A binder at this site on a bacterial YtfJ family protein faced a problem of mixed chemistry. Two helical stretches and their adjoining loops placed greasy side chains beside serines, charged groups and exposed backbone. Covering nonpolar surface is generally rewarding, but a polar group stripped of water usually needs a new partner. All structures and binding changes described here came from a computational model, and none were measured.

The target sequence: MKHLVLTLALLPTLALAHNIKESAQVPLVNISDKGELVLKEKEISYQPWQSKVLAGKVFLIQHIAGRSSAKELNAPMIEAIKAAKLPHDKYQTVTIINSNDAIWGTSGFVKSSAEDSKKEFPWSAMVLDAKGMARNAWDLAPESSAIILLDKEGKVLFAKDGQLDANNIATVMGLIKSHL

The starting binder, a 125-residue nanobody: QVQLVESGGGLVQAGGSLRLACIASGRTLSRFYMAWFRQAPGKEREFVAAITKTGDSTYYGESVKGRFTISRDNAKNTVYLQMNRLKPEDTAVYFCAALKTGLIDKGPNFNADFWGQGTQVTVSS

Here is the predicted structure of the unmutated complex.
Amino acid sequence: MKHLVLTLALLPTLALAHNIKESAQVPLVNISDKGELVLKEKEISYQPWQSKVLAGKVFLIQHIAGRSSAKELNAPMIEAIKAAKLPHDKYQTVTIINSNDAIWGTSGFVKSSAEDSKKEFPWSAMVLDAKGMARNAWDLAPESSAIILLDKEGKVLFAKDGQLDANNIATVMGLIKSHL
Amino acid sequence: QVQLVESGGGLVQAGGSLRLACIASGRTLSRFYMAWFRQAPGKEREFVAAITKTGDSTYYGESVKGRFTISRDNAKNTVYLQMNRLKPEDTAVYFCAALKTGLIDKGPNFNADFWGQGTQVTVSS
């Protein structure tokens, strides 16, 4: 495990990990395996989802690997959203779960967990990405979480691949409120 | 709070079979993803098997795949581990664990929320 010296050399902290540019649309992505979770009469189905639908509201995209550590990485950002009680006609969180980046062989568990969450929170927008289409299109880090904020025209206001600190969260919240 | 109690451990000859049971009290197991882990003396805890809330998906560690079967009976609030073709290297304390989410991660505890106290399995040559 030599191991601890290695951390200094392996992770350049200043390199951009993603290709998402402020004031531009996110790169186009289509997700049809499995797509967006739809809850009708207590049954889950899936429909194709495209990133071009991200207009008309302020959207916060949470992209997570289908792993518990990735989900927890930006839990404070999501708690700030919940506490703000933002108007649903002007704001929407979209959660994209990359089950391609789950521990090998556990995709059925990721799928089951996403379906449980959609049943518990029917108003949530959830997308299950079995092929890693969004991660690849957006050059996101594996095993991690990213936060992307879009204005009503679908243009990027903020993007970070990795954990947001308190200053990042405050910035995102300010941007949301000023663009509602 | 859930309490998990394992049973069915013991001494068995190599090539033999055992069936472990894990019975829950306090809360129903139907709300949890369930797993088995094991720990041999002087070794780190090792993932053995996991099962979804309804039992429709299972996942196994490489060392036990094809020999062990996890199952559950939610009406009896019980999860089982059927262990076939046992080998001396299967000797360990076996632990039942409950997980609130199906988002599995690497690590000795697999992000399990509740643990049983364990049952000893000893496989003689």
């Amino acid at each position: 495990m030599k191991h601890l010296v290695l951390t200094l050399a392996l992770l350049p902290t200043l390199a951009l990990a993603h290709n998402i540019k402020e004031s531009a649309q996110v790169p186009l992505v289509n997700i049809s395996d499995k797509g967006e979770l739809v809850l009708k009469e207590k049954e889950i189905s899936y429909q194709p989802w495209q990133s071009k639908v991200l207009a008309g509201k302020v959207f916060l995209i949470q992209h997570i690997a289908g792993r518990s550590s990735a989900k927890e990485l930006n839990a404070p950002m999501i708690e700030a959203i919940k506490a703000a009680k933002l108007p649903h006609d002007k704001y929407q969180t979209v959660t994209i779960i990359n089950s391609n980046d789950a521990i090998w062989g556990t995709s059925g568990f990721v799928k089951s967990s996403a379906e449980d969450s959609k049943k518990e929170f029917p108003w949530s927008a959830m997308v299950l990405d079995a092929k890693g289409m969004a991660r690849n299109a957006w050059d996101l880090a594996p095993e991690s979480s990213a936060i992307i904020l879009l204005d009503k025209e679908g243009k990027v206001l903020f993007a970070k691949d990795g954990q947001l600190d308190a200053n990042n969260i405050a910035t995102v919240m300010g941007l949301i409120k000023s663009h509602l | 709070q859930v309490q998990l109690v394992e049973s069915g451990g013991g001494l068995v000859q190599a090539g033999g079979s055992l069936r472990l049971a894990c019975i829950a009290s306090g809360r129903t197991l139907s709300r949890f993803y369930m797993a088995w882990f094991r720990q041999a003396p002087g070794k780190e805890r090792e993932f053995v098997a996991a099962i979804t809330k309804t039992g429709d998906s299972t996942y196994y560690g490489e060392s036990v795949k094809g020999r062990f079967t996890i199952s559950r009976d939610n009406a009896k609030n019980t999860v089982y581990l059927q262990m076939n073709r046992l080998k001396p290297e299967d000797t360990a304390v076996y632990f039942c664990a409950a997980l609130k989410t199906g988002l599995i991660d690497k690590g000795p505890n697999f992000n399990a929320d509740f643990w049983g106290q364990g049952t000893q399995v000893t496989v003689s040559s």

Numbering runs sequentially along each chain rather than following an antibody scheme. At the start, the binder's CDR1 and CDR2 loops gathered around target Phe109, Ser112 and Asp116, while CDR3 reached across to the target stretch from Gly66 to Lys71. Each variant was compared with the working design, the best one up to that point.

## Variant 1: binder Lys106

The first substitution was lysine 106 to serine, in CDR3. The lysine lay against target Ile103, close to the like charge of target Arg67. The change was predicted to be highly unfavorable for binding and was dropped. The model could no longer place the binder reliably. Removing a repulsion should have helped, so the contacts explained this poorly, though the long side chain may have provided packing or supported the loop.

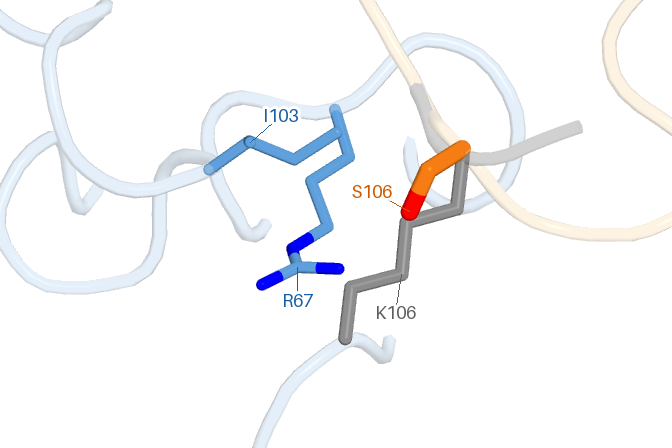
Lysine 106 to serine near target Arg67 and Ile103, with the old side chain in gray, the new one in orange and target residues in blue. These views use one predicted model apiece and draw its polar contacts as dashes; the description keeps to bonds found in a majority of the models.

## Variant 2: binder Asn111

In CDR3, asparagine 111, which rested on target Ser68, was changed to phenylalanine. Our model suggested that this enhanced recognition of the target, and the variant became the working design. Phe111 touched both Ser68 and target Glu72, and its backbone hydrogen-bonded to Ser68, while binder Asp105 lost its bond to that serine. The broader contact probably outweighed the loss.

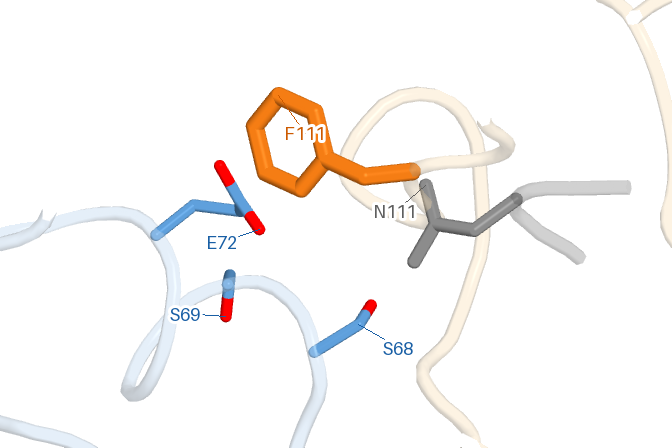
Asparagine 111 to phenylalanine, with target Ser68, Ser69 and Glu72.

## Variant 3: binder Leu103

Next came leucine 103 to phenylalanine. This CDR3 leucine nestled among target Gly66, Arg67, Ser68, Lys71, Val110 and Ser113. On the prediction, I'd call the substitution neutral for binding, and leucine stayed. The ring kept those neighbors and also reached target Ile64 and Ile97. The pocket apparently had room to spare, but filling it offered no clear advantage.

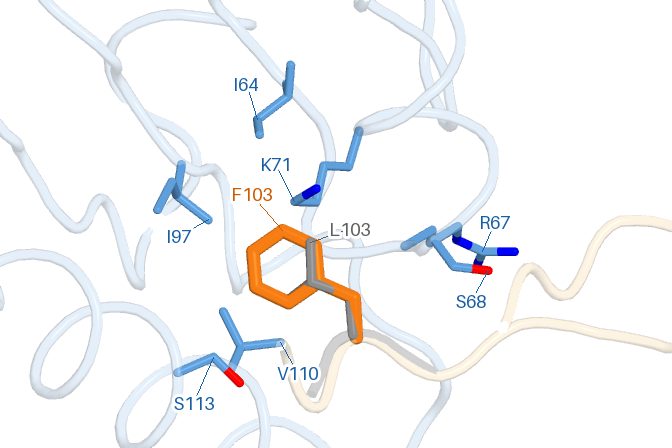
Leucine 103 to phenylalanine among target Ile64, Arg67, Ser68, Lys71, Ile97, Val110 and Ser113.

## Variant 4: binder Ser57

In CDR2, serine 57 touched target Phe109 and was changed to isoleucine. This substitution was expected to strengthen the complex, and it joined Phe111 in the working design. Ile57 covered target Gly108 as well as Phe109. A branched hydrocarbon probably suited this patch better than a small hydroxyl did, since glycine leaves the helix surface open beside the aromatic ring.

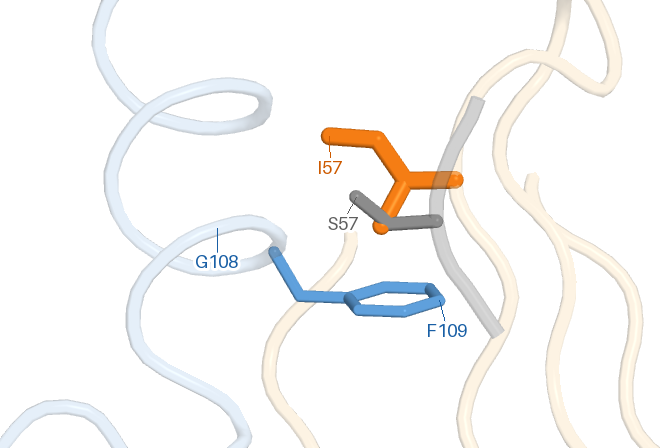
Serine 57 to isoleucine, with target Gly108 and Phe109.

## Variant 5: binder Leu103

Leucine 103 to phenylalanine was tried again, now with Ile57 present. The leucine still sat between the target's Gly66 to Lys71 stretch and its Val110 and Ser113. The substitution was predicted to be neutral for binding and was not kept. Once more the ring reached target Ile64 and Ile97, suggesting that the CDR2 change had done little to alter this pocket's preferences.

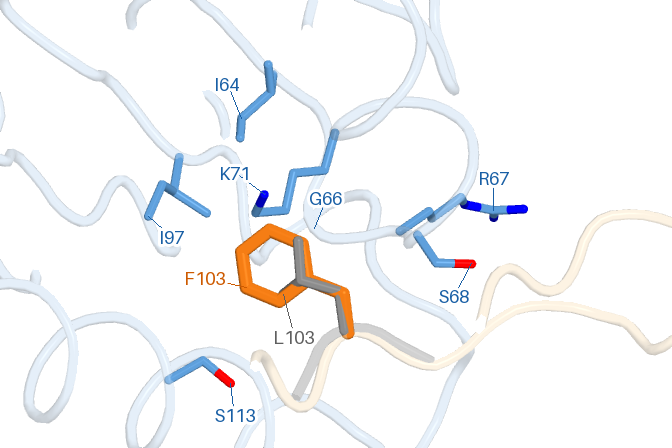
Leucine 103 to phenylalanine, with target Ile64, Gly66, Arg67, Ser68, Lys71, Ile97 and Ser113.

## Variant 6: binder Tyr59

Changing tyrosine 59 to phenylalanine removed a hydroxyl from CDR2. The tyrosine hydrogen-bonded to the backbone of target Trp104 and lay across target Gly105, Thr106 and Phe109. Our model suggested that recognition was essentially unaffected, and tyrosine remained. Phe59 lost the bond but kept the packing, so the ring probably did most of the work.

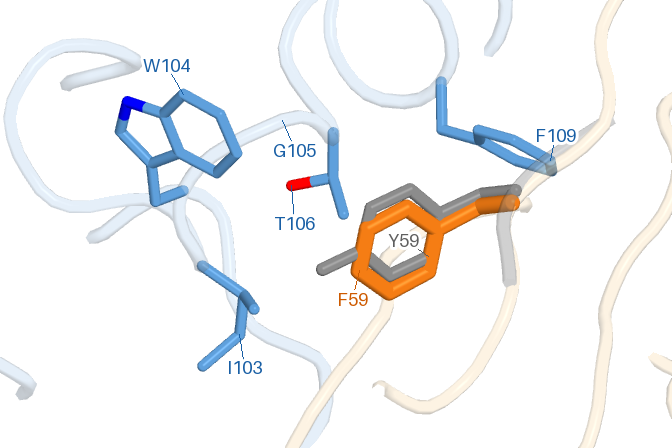
Tyrosine 59 to phenylalanine, with target Ile103, Trp104, Gly105, Thr106 and Phe109.

## Variant 7: binder Gly102

This variant changed glycine 102 to isoleucine in CDR3, where the glycine's backbone hydrogen-bonded to target Ser113. I'd call it a heavy loser for predicted binding, and it was discarded. No dependable bound arrangement emerged. Glycine permits close approaches and unusual backbone angles, and a branched side chain may have prevented either.

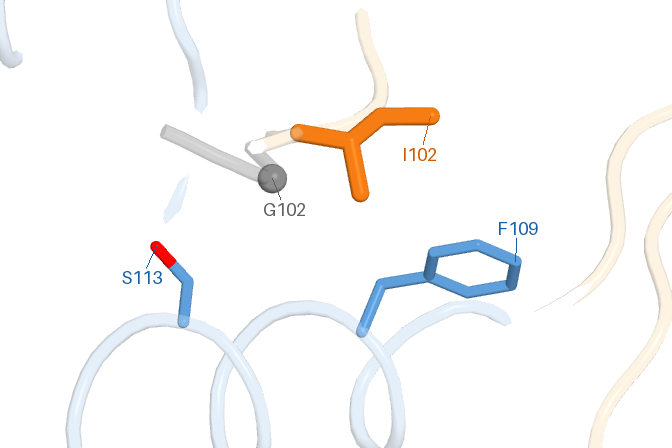
Glycine 102 to isoleucine, with target Phe109 and Ser113.

## Variant 8: binder Leu103

Leucine 103 to alanine shortened the side chain that contacted target Gly66, Arg67, Ser68, Lys71, Val110 and Ser113. It was expected to weaken the complex severely, so leucine was retained. The model found no convincing fit for this variant. A lone methyl group presumably could not span the pocket as leucine and phenylalanine had.

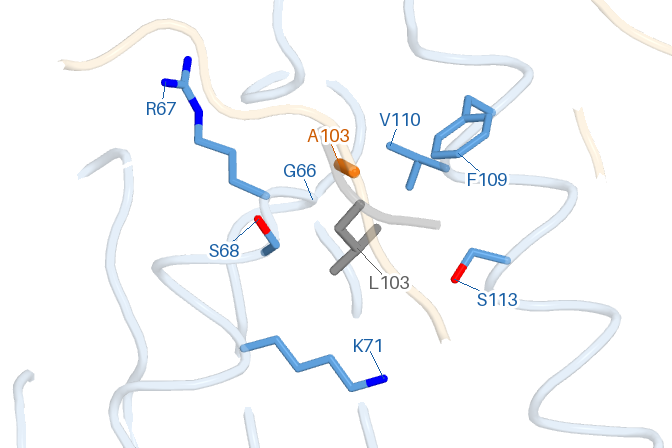
Leucine 103 to alanine among target Gly66, Arg67, Ser68, Lys71, Phe109, Val110 and Ser113.

## Variant 9: binder Phe110

In CDR3, phenylalanine 110 only grazed target Ser68 and was changed to glutamine. This was predicted to be favorable for binding, and it was carried forward with Ile57 and Phe111. Gln110 formed a hydrogen bond to Ser68. The likely gain came from trading a poorly engaged ring for an amide that matched its polar neighbor.

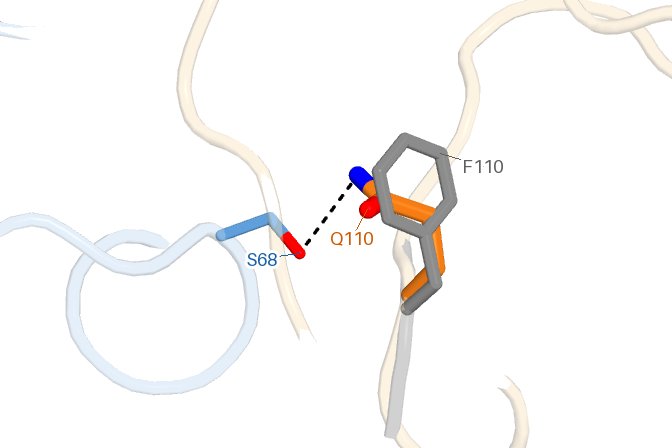
Phenylalanine 110 to glutamine, with target Ser68.

## Variant 10: binder Thr58

Threonine 58 to asparagine altered a CDR2 residue with only a glancing contact to target Phe109. Our model suggested no real effect on recognition, and threonine stayed. Asn58 was just as marginal, so this position probably contributed little with either polar side chain.

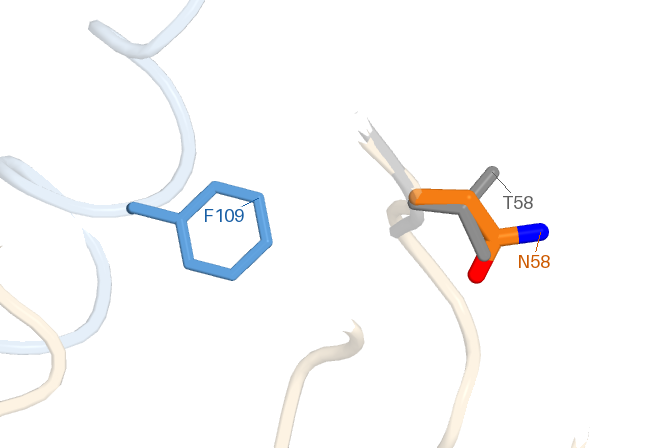
Threonine 58 to asparagine, with target Phe109.

## Variant 11: binder Gln110

The CDR3 residue now hydrogen-bonding to target Ser68 was changed again, glutamine 110 to arginine. Judging by the model, I'd call this a major loser for binding, and glutamine was kept. Arg110 merely brushed target Ser68 and Ser69. Next door, binder Phe111 lost both its backbone bond to Ser68 and its contact with target Glu72. The longer, charged side chain seemed to unsettle this part of the loop, perhaps because target Arg67 and Lys71 made the region unwelcoming to more positive charge.

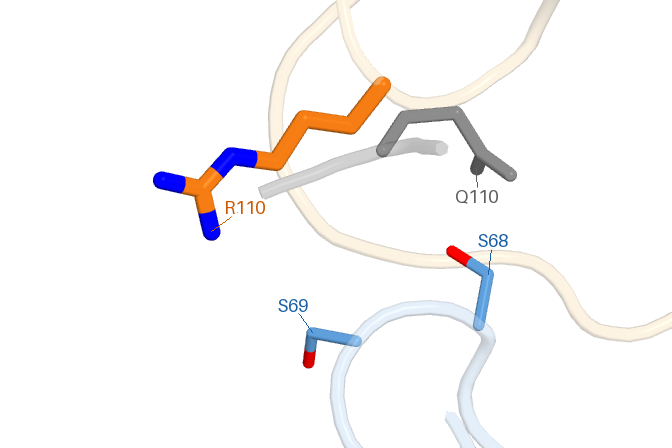
Glutamine 110 to arginine, with target Ser68 and Ser69.

## Variant 12: binder Gly102

Glycine 102 to leucine revisited the CDR3 residue whose backbone bonded to target Ser113. The substitution was expected to weaken the complex greatly and was set aside. The binder shifted, leaving Leu102 without any lasting target contact. Binder Tyr33 lost its bond and packing with target Ser112, and binder Thr52 came off target Phe109. Together with the isoleucine result, this suggested that bulk here disturbed the seating of the binder well beyond one loop.

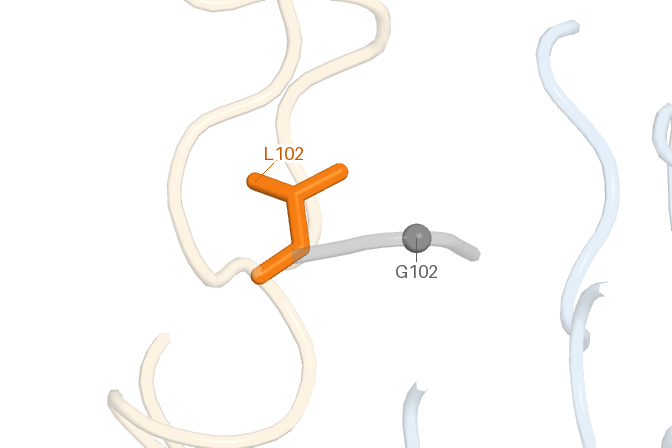
Glycine 102 to leucine, with the old binder laid onto the new pose and no target residue close enough to be drawn.

## Variant 13: binder Leu103

Leucine 103 to valine took one carbon from the side chain lying against target Gly66, Arg67, Ser68, Lys71 and Val110. It was predicted to be strongly unfavorable for binding, and leucine stayed. As with alanine, the model could not settle on a complex. Being hydrophobic was apparently insufficient, and the side chain probably needed at least the reach of leucine.

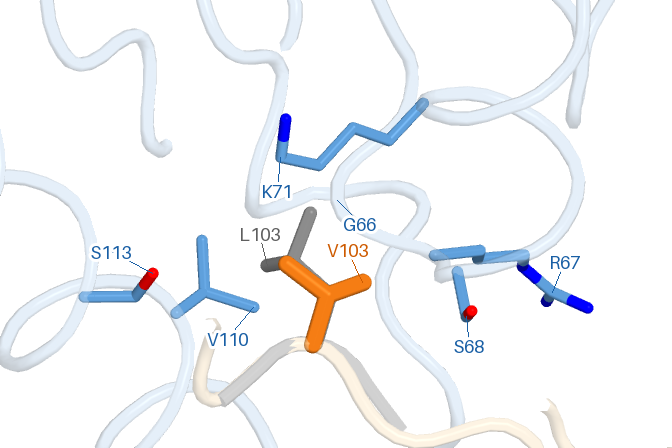
Leucine 103 to valine among target Gly66, Arg67, Ser68, Lys71, Val110 and Ser113.

## Variant 14: binder Tyr59

Tyrosine 59 to histidine replaced the CDR2 ring that covered target Gly105, Thr106 and Phe109 and bonded to the backbone of target Trp104. Our model suggested that recognition was about the same, so tyrosine was retained. His59 preserved these contacts and added a bond to the Gly105 backbone. Neither losing a bond with phenylalanine nor gaining one here mattered much, perhaps because water could satisfy those backbone groups equally well.

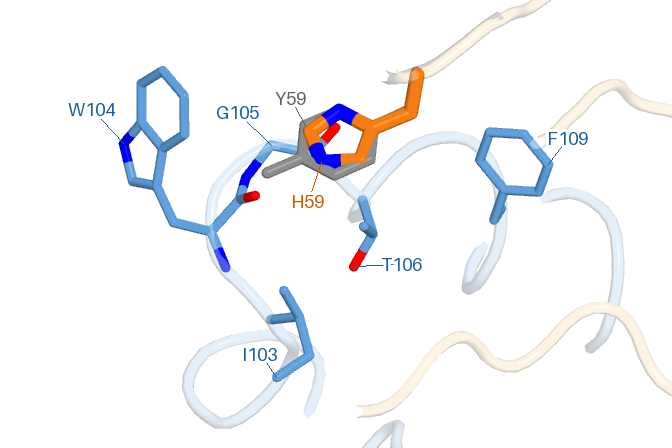
Tyrosine 59 to histidine, with target Ile103, Trp104, Gly105, Thr106 and Phe109.

## Variant 15: binder Ile51

In CDR2, isoleucine 51 lay at the fringe of target Phe109 and was changed to leucine. I'd call this neutral for predicted binding, and it was not adopted. Leu51 made similarly faint contact, so moving the branch point probably changed little that the target could sense.

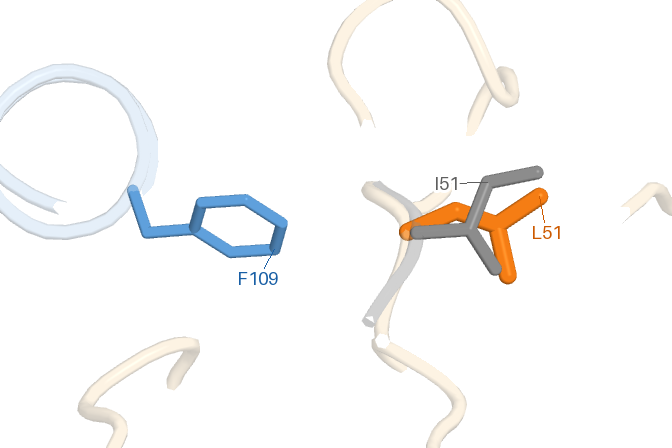
Isoleucine 51 to leucine, with target Phe109.

## What this target wants from a binder

The best design combined serine 57 to isoleucine, phenylalanine 110 to glutamine and asparagine 111 to phenylalanine. It was predicted to bind far better than the starting nanobody, with a confidently modelled interface.

The final sequence: QVQLVESGGGLVQAGGSLRLACIASGRTLSRFYMAWFRQAPGKEREFVAAITKTGDITYYGESVKGRFTISRDNAKNTVYLQMNRLKPEDTAVYFCAALKTGLIDKGPNQFADFWGQGTQVTVSS

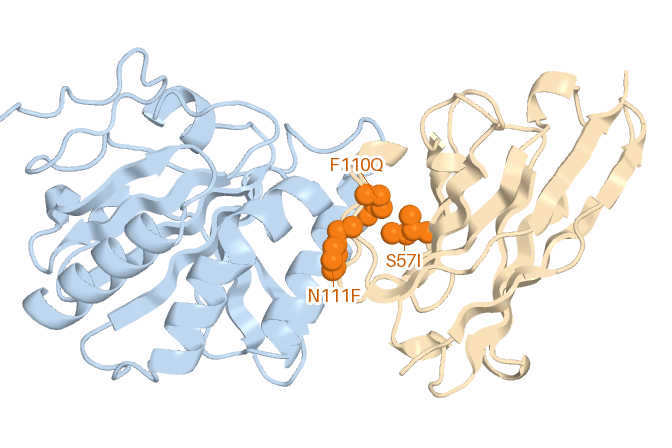
The final complex, with the target in pale blue, the binder in pale orange and the side chains that differ from the start as orange spheres.

The predictions favored nonpolar cover around target Phe109. Binder Ala50, Thr52, Ile57, Tyr59 and Ile104 supplied it, with isoleucine preferred over serine at 57 and any of three rings serving at 59. Nearby, binder Tyr33 hydrogen-bonded to target Ser112, Ser113 and Asp116, and binder Lys53 formed a salt bridge with Asp116, although neither binder residue was varied.

In the binder's CDR3, the predictions favored glycine at 102, a hydrophobic side chain at least as long as leucine at 103, and lysine over serine at 106 despite the neighboring positive charge. Around target Ser68 and Glu72, they favored a neutral hydrogen-bonding side chain at binder position 110 and a broad ring at 111, alongside the polar contacts of binder Asp105.

The modelled results argued against bulk at binder position 102, a shorter side chain at 103, serine at 106 and arginine at 110. Conservative swaps at the peripheral binder positions 51 and 58 brought no predicted gain, and neither did a larger ring at 103 or an extra hydrogen bond at 59.